A minibinder against a Klebsiella oxytoca acyl-CoA dehydrogenase family protein

The binder covered a largely helical surface on an acyl-CoA dehydrogenase family protein from Klebsiella oxytoca. Alanines, leucines, prolines and a tryptophan made much of this surface nonpolar, with a few polar and charged side chains among them.

Target sequence: MKHPATDEWARRLAEIRHLMAEQAASLDASGDFPRDNIDRLRQRGFLSLAVPLQYGGAGADLPRLQQAIAAIAWGEPATALIVCMQYLHHLRLAENENWSEPLRQRVFHDAVERGGLINSLRVEPELGSPARGGLPQTVATRRAPGW

Starting minibinder, 94 residues: MEELEELFDMAFDALDNSSPEALERAADEMLEIAERMIRETRNDPERRKERALAVSLLALFQMAYLMKEQNKDDDDDDETFKKMVREIKKELLS

Predicted starting complex, target first:
């Protein structure tokens, strides 16, 4: 049974809002991938919130995931979009019958221990809408040369 | 904000439909709009709230789709998602 740590969670959200906002002007000017923001979220466990408890994640419920995304988006929306897709990838992988358990464990282990990110080029066919570029799902399962 | 308010209306209509397919289609459209809004308004601090709302609504909608796909259809879930959409608007506009 989860104890509601309301003060701590609210404090973590307020911190995230502040940290994400610190980088917003610089990122708006450059358009670069938000590496510093992602690193700060990784350090605070925000990248693996949706990973189930059995794999070492936080097992966060929908209200918590939405609050995290809103806090990130308030500060820096491009980072929030990336993190939103990560949460969706984790939620789909937890329930996807097509994944073997060893593969699922490897993906979640990487996310929890190293803050690894999933993108459609690495785990394409099991993720639903991992990257909507207009490509058929079958084509999305193949990587560039050297796959 | 006008385009964003239309997105909230679309989200409510899709939640009323309750089918995972309708939610997935709406989520795909919202992702495209959110990516476009972020790209086109990246250097405009006055539109930070719009970008935040678009991404937050997209996230909720994607998760609502996933919950419907994994669970049996349940009318209580639709009311819960609609309540959360309203909460997103309050949090980001406050």

All structures and binding outcomes here were computed predictions, not measurements. The binder's third helix lay along target A73, P77, L81 and L88, while its second reached target D28 and its fourth covered target L62 and P63. Each variant was made from, and compared with, the best design so far, called the incumbent.

The first variant carried R51A, in the third helix, where the arginine had rested on target P77. Predicted affinity rose sharply, and the variant became the incumbent. Alanine still touched the proline, while target D28 gained a salt bridge to binder R48 and a backbone hydrogen bond with binder N43. Removing the long side chain probably let this region settle against the target.

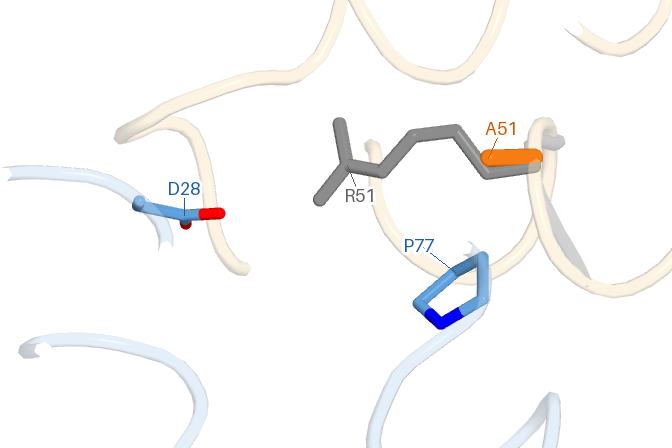
R51A beside target D28 and P77, with the old side chain gray, the new one orange and target residues blue. Dashes in these pictures mark polar contacts in a single prediction; the discussion ignores those that don't recur across predictions.

A51E and L66E replaced the alanine on target P77 and a third-helix leucine on target L91 and R92. Predicted affinity fell steeply. Binder E66 kept only target R92, and although E51 still met the proline, binder R42 and N43 lost their hydrogen bonds to target D28. A larger, charged group beside the proline was a plausible cause, though the edits were not separated.

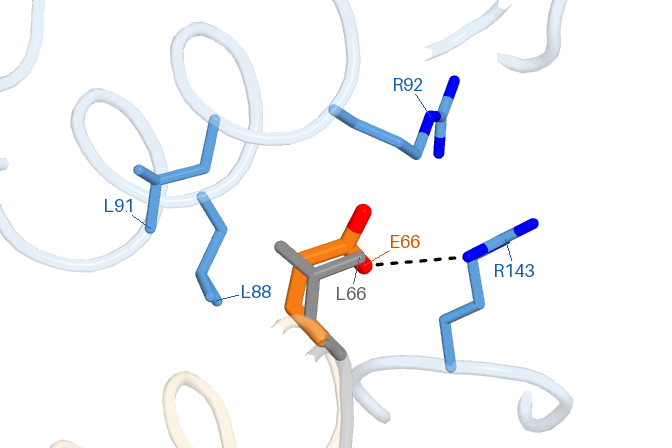
L66E with target L88, L91 and R92.

A51L, alone, put leucine in place of the alanine against target P77. Predicted affinity was much lower. The proline contact survived, but the same hydrogen bonds to target D28 disappeared, and binder V55 left target L81 while gaining target A73. Since leucine is uncharged, size seemed the likelier difficulty.

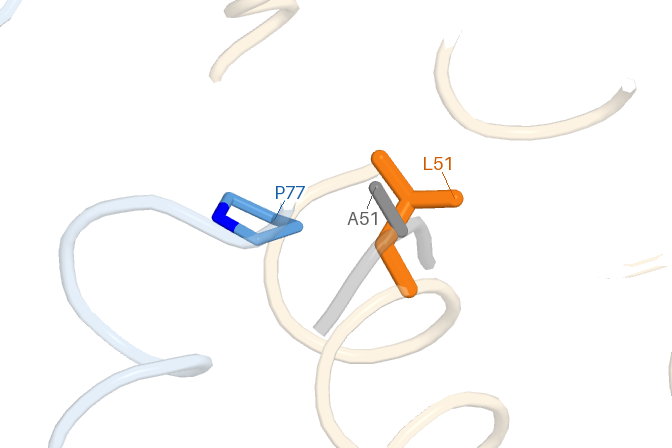
A51L with target P77.

V55Y and Q62W changed the middle of the third helix, where valine had touched target A80 and L81, and glutamine target L88. There was a large decrease in predicted affinity. The binder shifted, with Y55 on target A73 and P77, and W62 on target C84, M85, L88 and L135. Hydrogen bonds to target D28 were again lost, suggesting that one or both rings did not fit the previous arrangement.

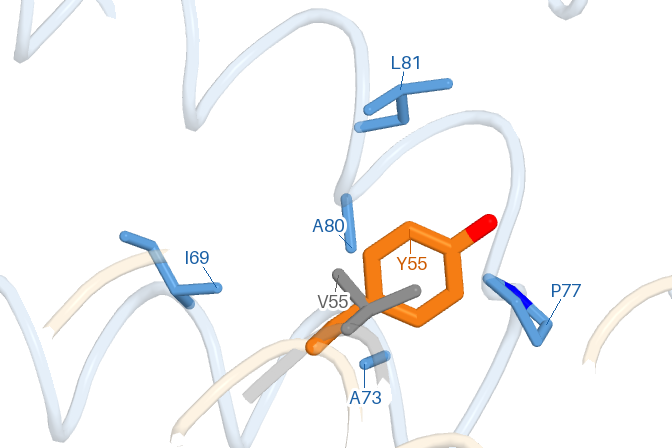
V55Y with target A73, P77, A80 and L81.

With A51Y, an aromatic ring replaced the methyl group on target P77. Predicted affinity dropped far below the incumbent's. Tyrosine still reached the proline, but binder I38 lost target A78, and binder N43 its hydrogen bond to target D28. Like arginine and leucine, tyrosine appeared too large here.

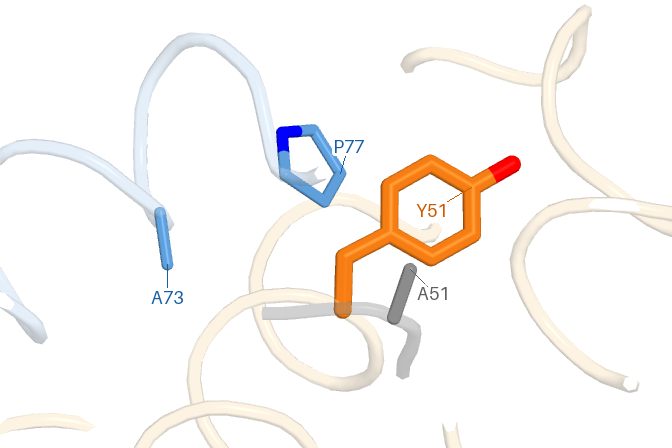
A51Y with target A73 and P77.

E24Q altered a second-helix glutamate salt-bridged to target R132, and L66E the leucine on target L91 and R92. Predicted affinity was essentially unchanged, and the incumbent stayed. Binder Q24 had no steady partner, whereas E66 kept both neighbors and formed a salt bridge with target R92. One ion pair may have offset the other. The result also pointed toward A51E as the main liability in the earlier pairing with L66E.

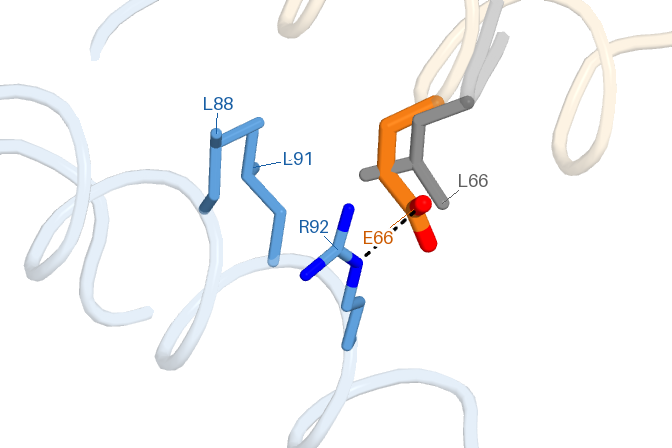
L66E with target L88, L91 and R92.

R42E reversed the charge of a second-helix arginine that lay against target D28 and hydrogen-bonded to its backbone. Predicted affinity decreased greatly. The glutamate only grazed target G31, and binder N43 also parted from the aspartate. Glutamate could not donate the arginine's hydrogen bond and was probably repelled by the nearby acid.

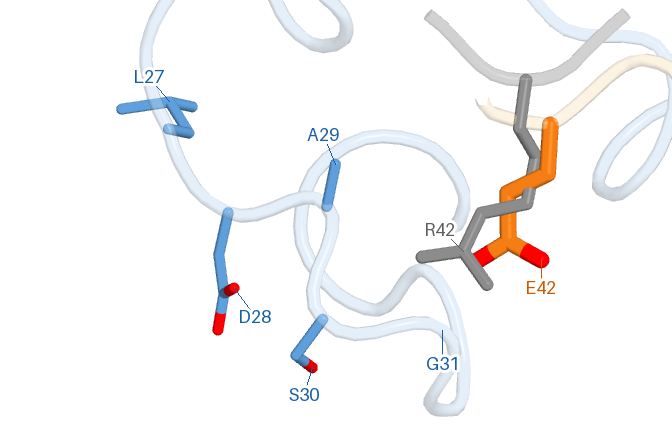
R42E with target residues L27 through G31.

I38F, L66R and F81M spanned three helices, replacing an isoleucine on target P77, A78 and L81, the leucine on target L91 and R92, and a phenylalanine on target L62. Predicted affinity was far lower. The binder could no longer be placed reliably, so there were no contacts to explain the loss.

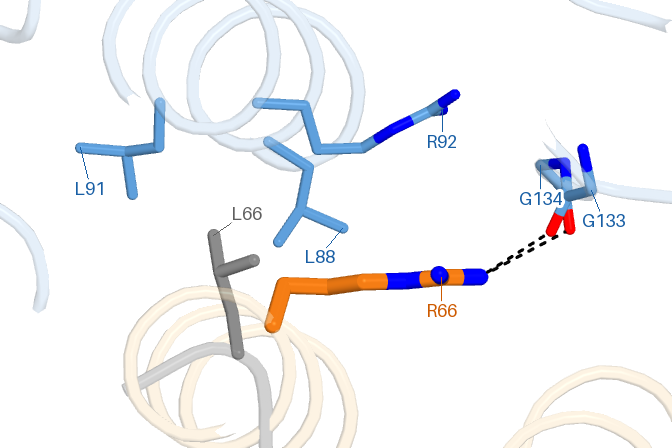
L66R with target L88, L91 and R92.

N43G, A52I and Q62E came together, at residues that had touched target D28, A73 and L88, respectively. Predicted affinity fell sharply. Binder I52 added target W74, and E62 formed salt bridges with target R92 and R132, but G43 scarcely reached target D28 and binder R42 lost its hydrogen bond there. Flexible glycine may have loosened the second helix at a cost the new contacts could not repay.

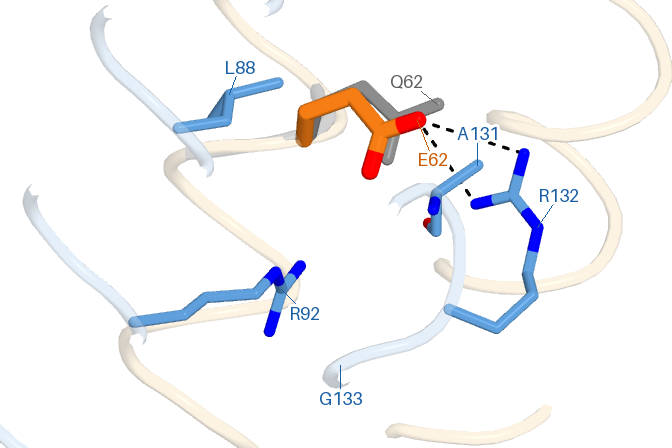
Q62E with target L88, R92 and R132.

R42G and A52I replaced the arginine bonded to target D28 and the alanine on target A73. A steep fall in predicted affinity followed, and the binder's placement became uncertain. Loss of the arginine was a reasonable suspect, given R42E, but isoleucine could also have contributed.

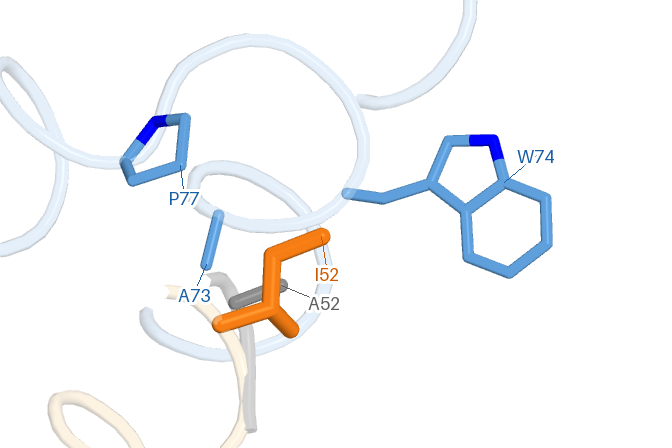
A52I with target A73, W74 and P77.

L58Y changed a third-helix leucine that only brushed target L81, and T80M a fourth-helix threonine with no lasting target contact. Predicted affinity increased, and both edits entered the incumbent. Tyrosine lay across target L81, C84 and M85, while methionine reached target L62 and P63. Either or both may have helped by covering nonpolar surface that the shorter residues had missed.

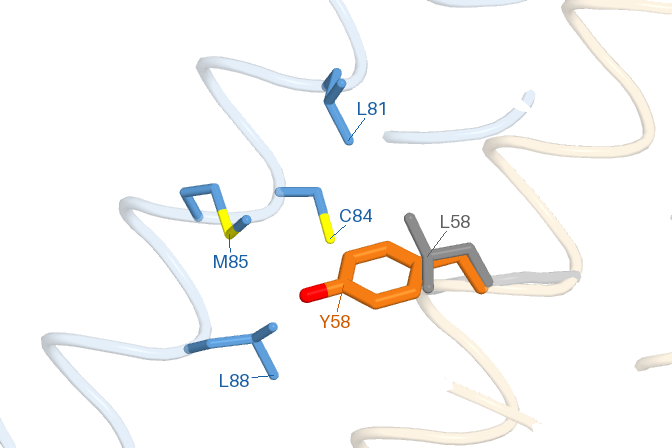
L58Y with target L81, C84, M85 and L88.

A51S, M80Q and L92E put polar groups where the binder had touched target P77, target L62 and P63, and target W74, respectively. Predicted affinity was lower. Serine kept its proline contact, but glutamine lost target L62, and the fourth-helix glutamate merely skimmed target A70 and W74. Poorer nonpolar packing was the likely cost.

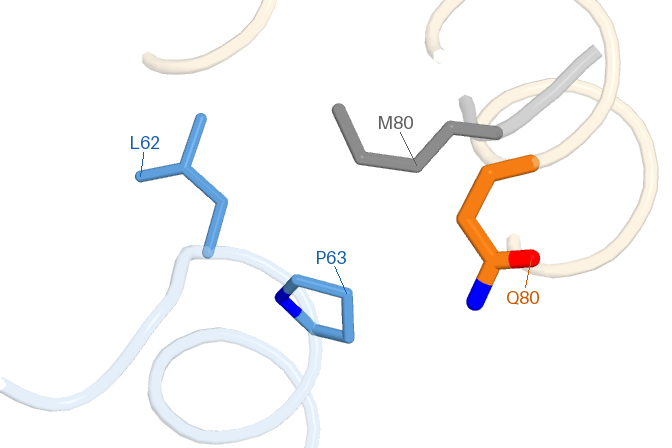
M80Q with target L62 and P63.

T41I replaced a second-helix threonine in marginal contact with target D28. Predicted affinity held about level, and the edit was not retained. Isoleucine leaned on target D28 and P77, but binder N43 lost its hydrogen bond to the aspartate, perhaps canceling the gain.

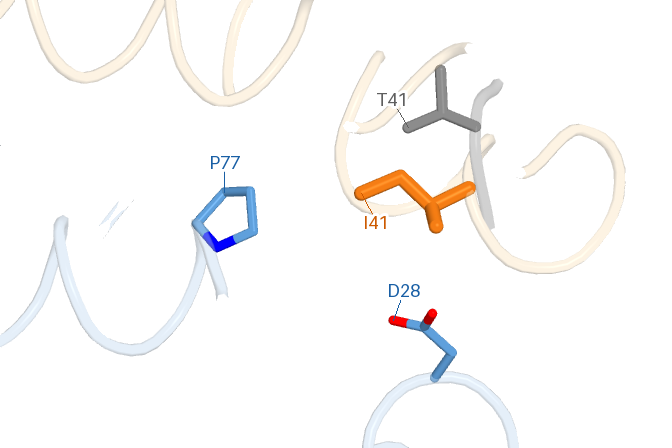
T41I with target D28 and P77.

A52V enlarged the third-helix alanine on target A73. Predicted affinity hardly moved, leaving the incumbent in place. Valine also reached target W74, and binder R48 gained hydrogen bonds to the backbone of target W74 and G75, while others to target D28 and Q66 were lost. The position apparently had room for more than alanine.

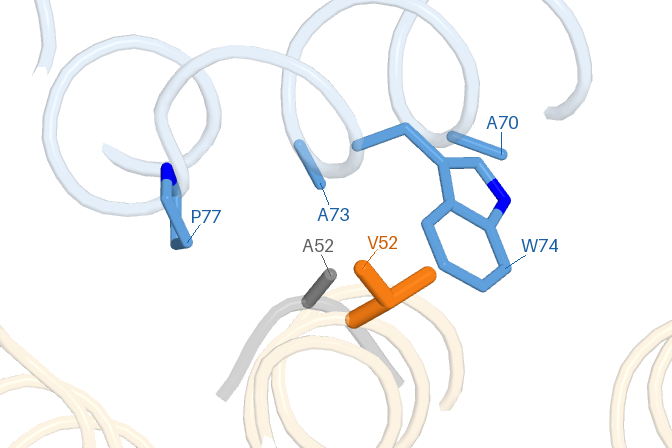
A52V with target A70, A73, W74 and P77.

T41I, A52Y and Q62E replaced the threonine near target D28, the alanine on target A73, and a glutamine that touched target L88 and hydrogen-bonded to target R92. Predicted affinity rose, and all three were carried forward. Tyrosine spread over target A70, A73 and W74, isoleucine met target D28, and glutamate kept target L88 without the hydrogen bond. Because T41I alone had changed little, the tyrosine's broader packing was an attractive explanation, though no variant isolated it.

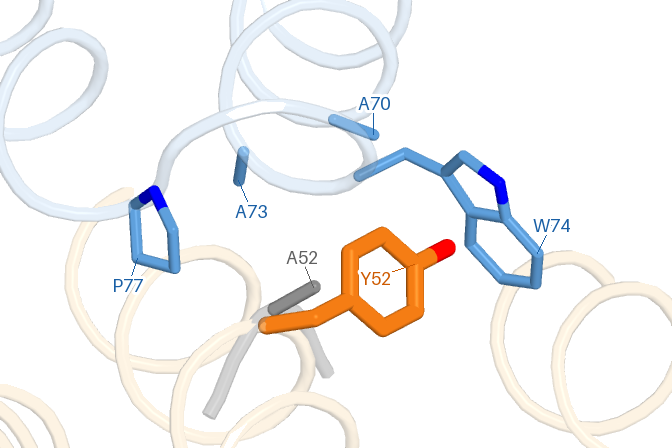
A52Y with target A70, A73, W74 and P77.

A51F, L66Y and E91Y introduced rings in place of the alanine on target P77, the leucine on target L91, and a fourth-helix glutamate that paired with target R17 and touched target W74. Predicted affinity was much lower. Binder Y66 and Y91 made hydrogen bonds to target E95 and R17, respectively, yet binder I38 lost target P77 and A78. Phenylalanine, still on the proline, may have wedged the second helix away.

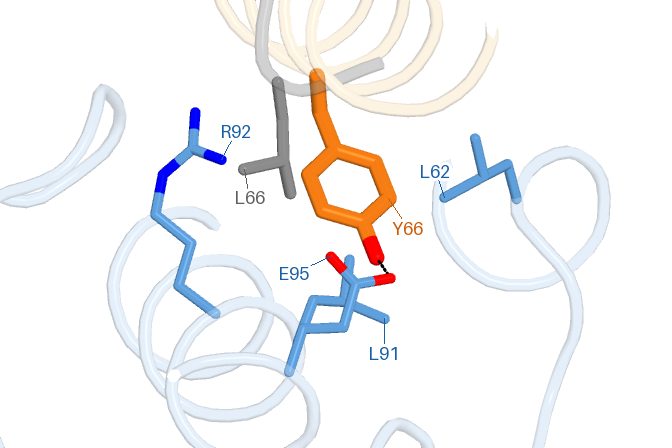
L66Y with target L62, L91, R92 and E95.

E35K, A51R and Y52I changed a second-helix glutamate with no stable target partner, the alanine on target P77, and the tyrosine on target A70, A73 and W74. Predicted affinity decreased. Lysine found no steady partner either, isoleucine missed target A70, and binder R48 lost its salt bridge to target D28. Renewed crowding at the proline and removal of the ring could both have mattered.

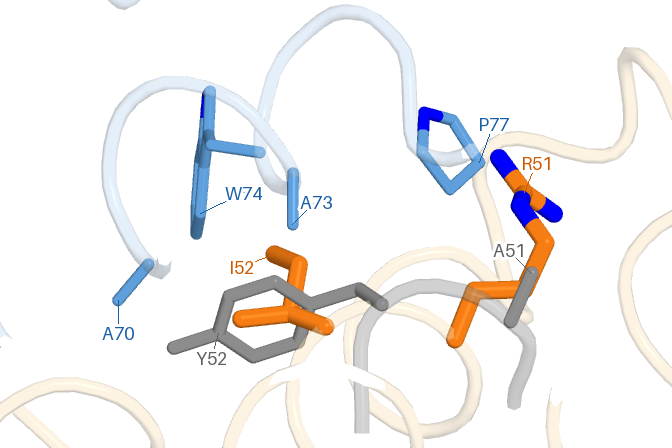
Y52I and A51R with target A70, A73, W74 and P77.

The best design overall carried T41I, R51A, A52Y, L58Y, Q62E and T80M. Its predicted affinity was far higher than the starting design's, and its interface was modelled with confidence.

Final sequence: MEELEELFDMAFDALDNSSPEALERAADEMLEIAERMIREIRNDPERRKEAYLAVSLYALFEMAYLMKEQNKDDDDDDEMFKKMVREIKKELLS

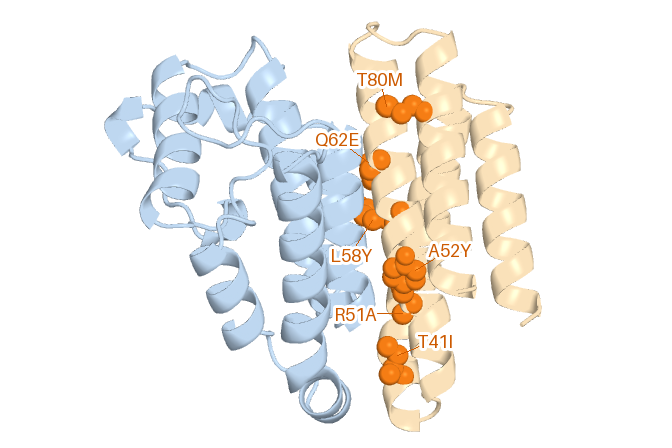
The final complex, with the target pale blue, the binder pale orange and side chains that differ from the start as orange spheres.

The predictions most clearly favored alanine at binder position 51, against target P77, and arginine at binder position 42, against target D28, which also paired with binder R48. Binder I38 and V55 supplied nonpolar packing around target P77 and L81. Larger side chains were favored where they could reach further nonpolar surface, though only tested in combinations: tyrosine at 52 beside target W74, tyrosine at 58 over target L81, C84 and M85, and methionine at 80 by target P63. The predictions disfavored bulk at binder position 51, an acid at 42, and large rings at 55 and 62 together. Combinations placing glycine at 42 or 43, or polar groups at 51, 80 and 92, also fared poorly. Added salt bridges and hydrogen bonds did not by themselves ensure higher predicted affinity.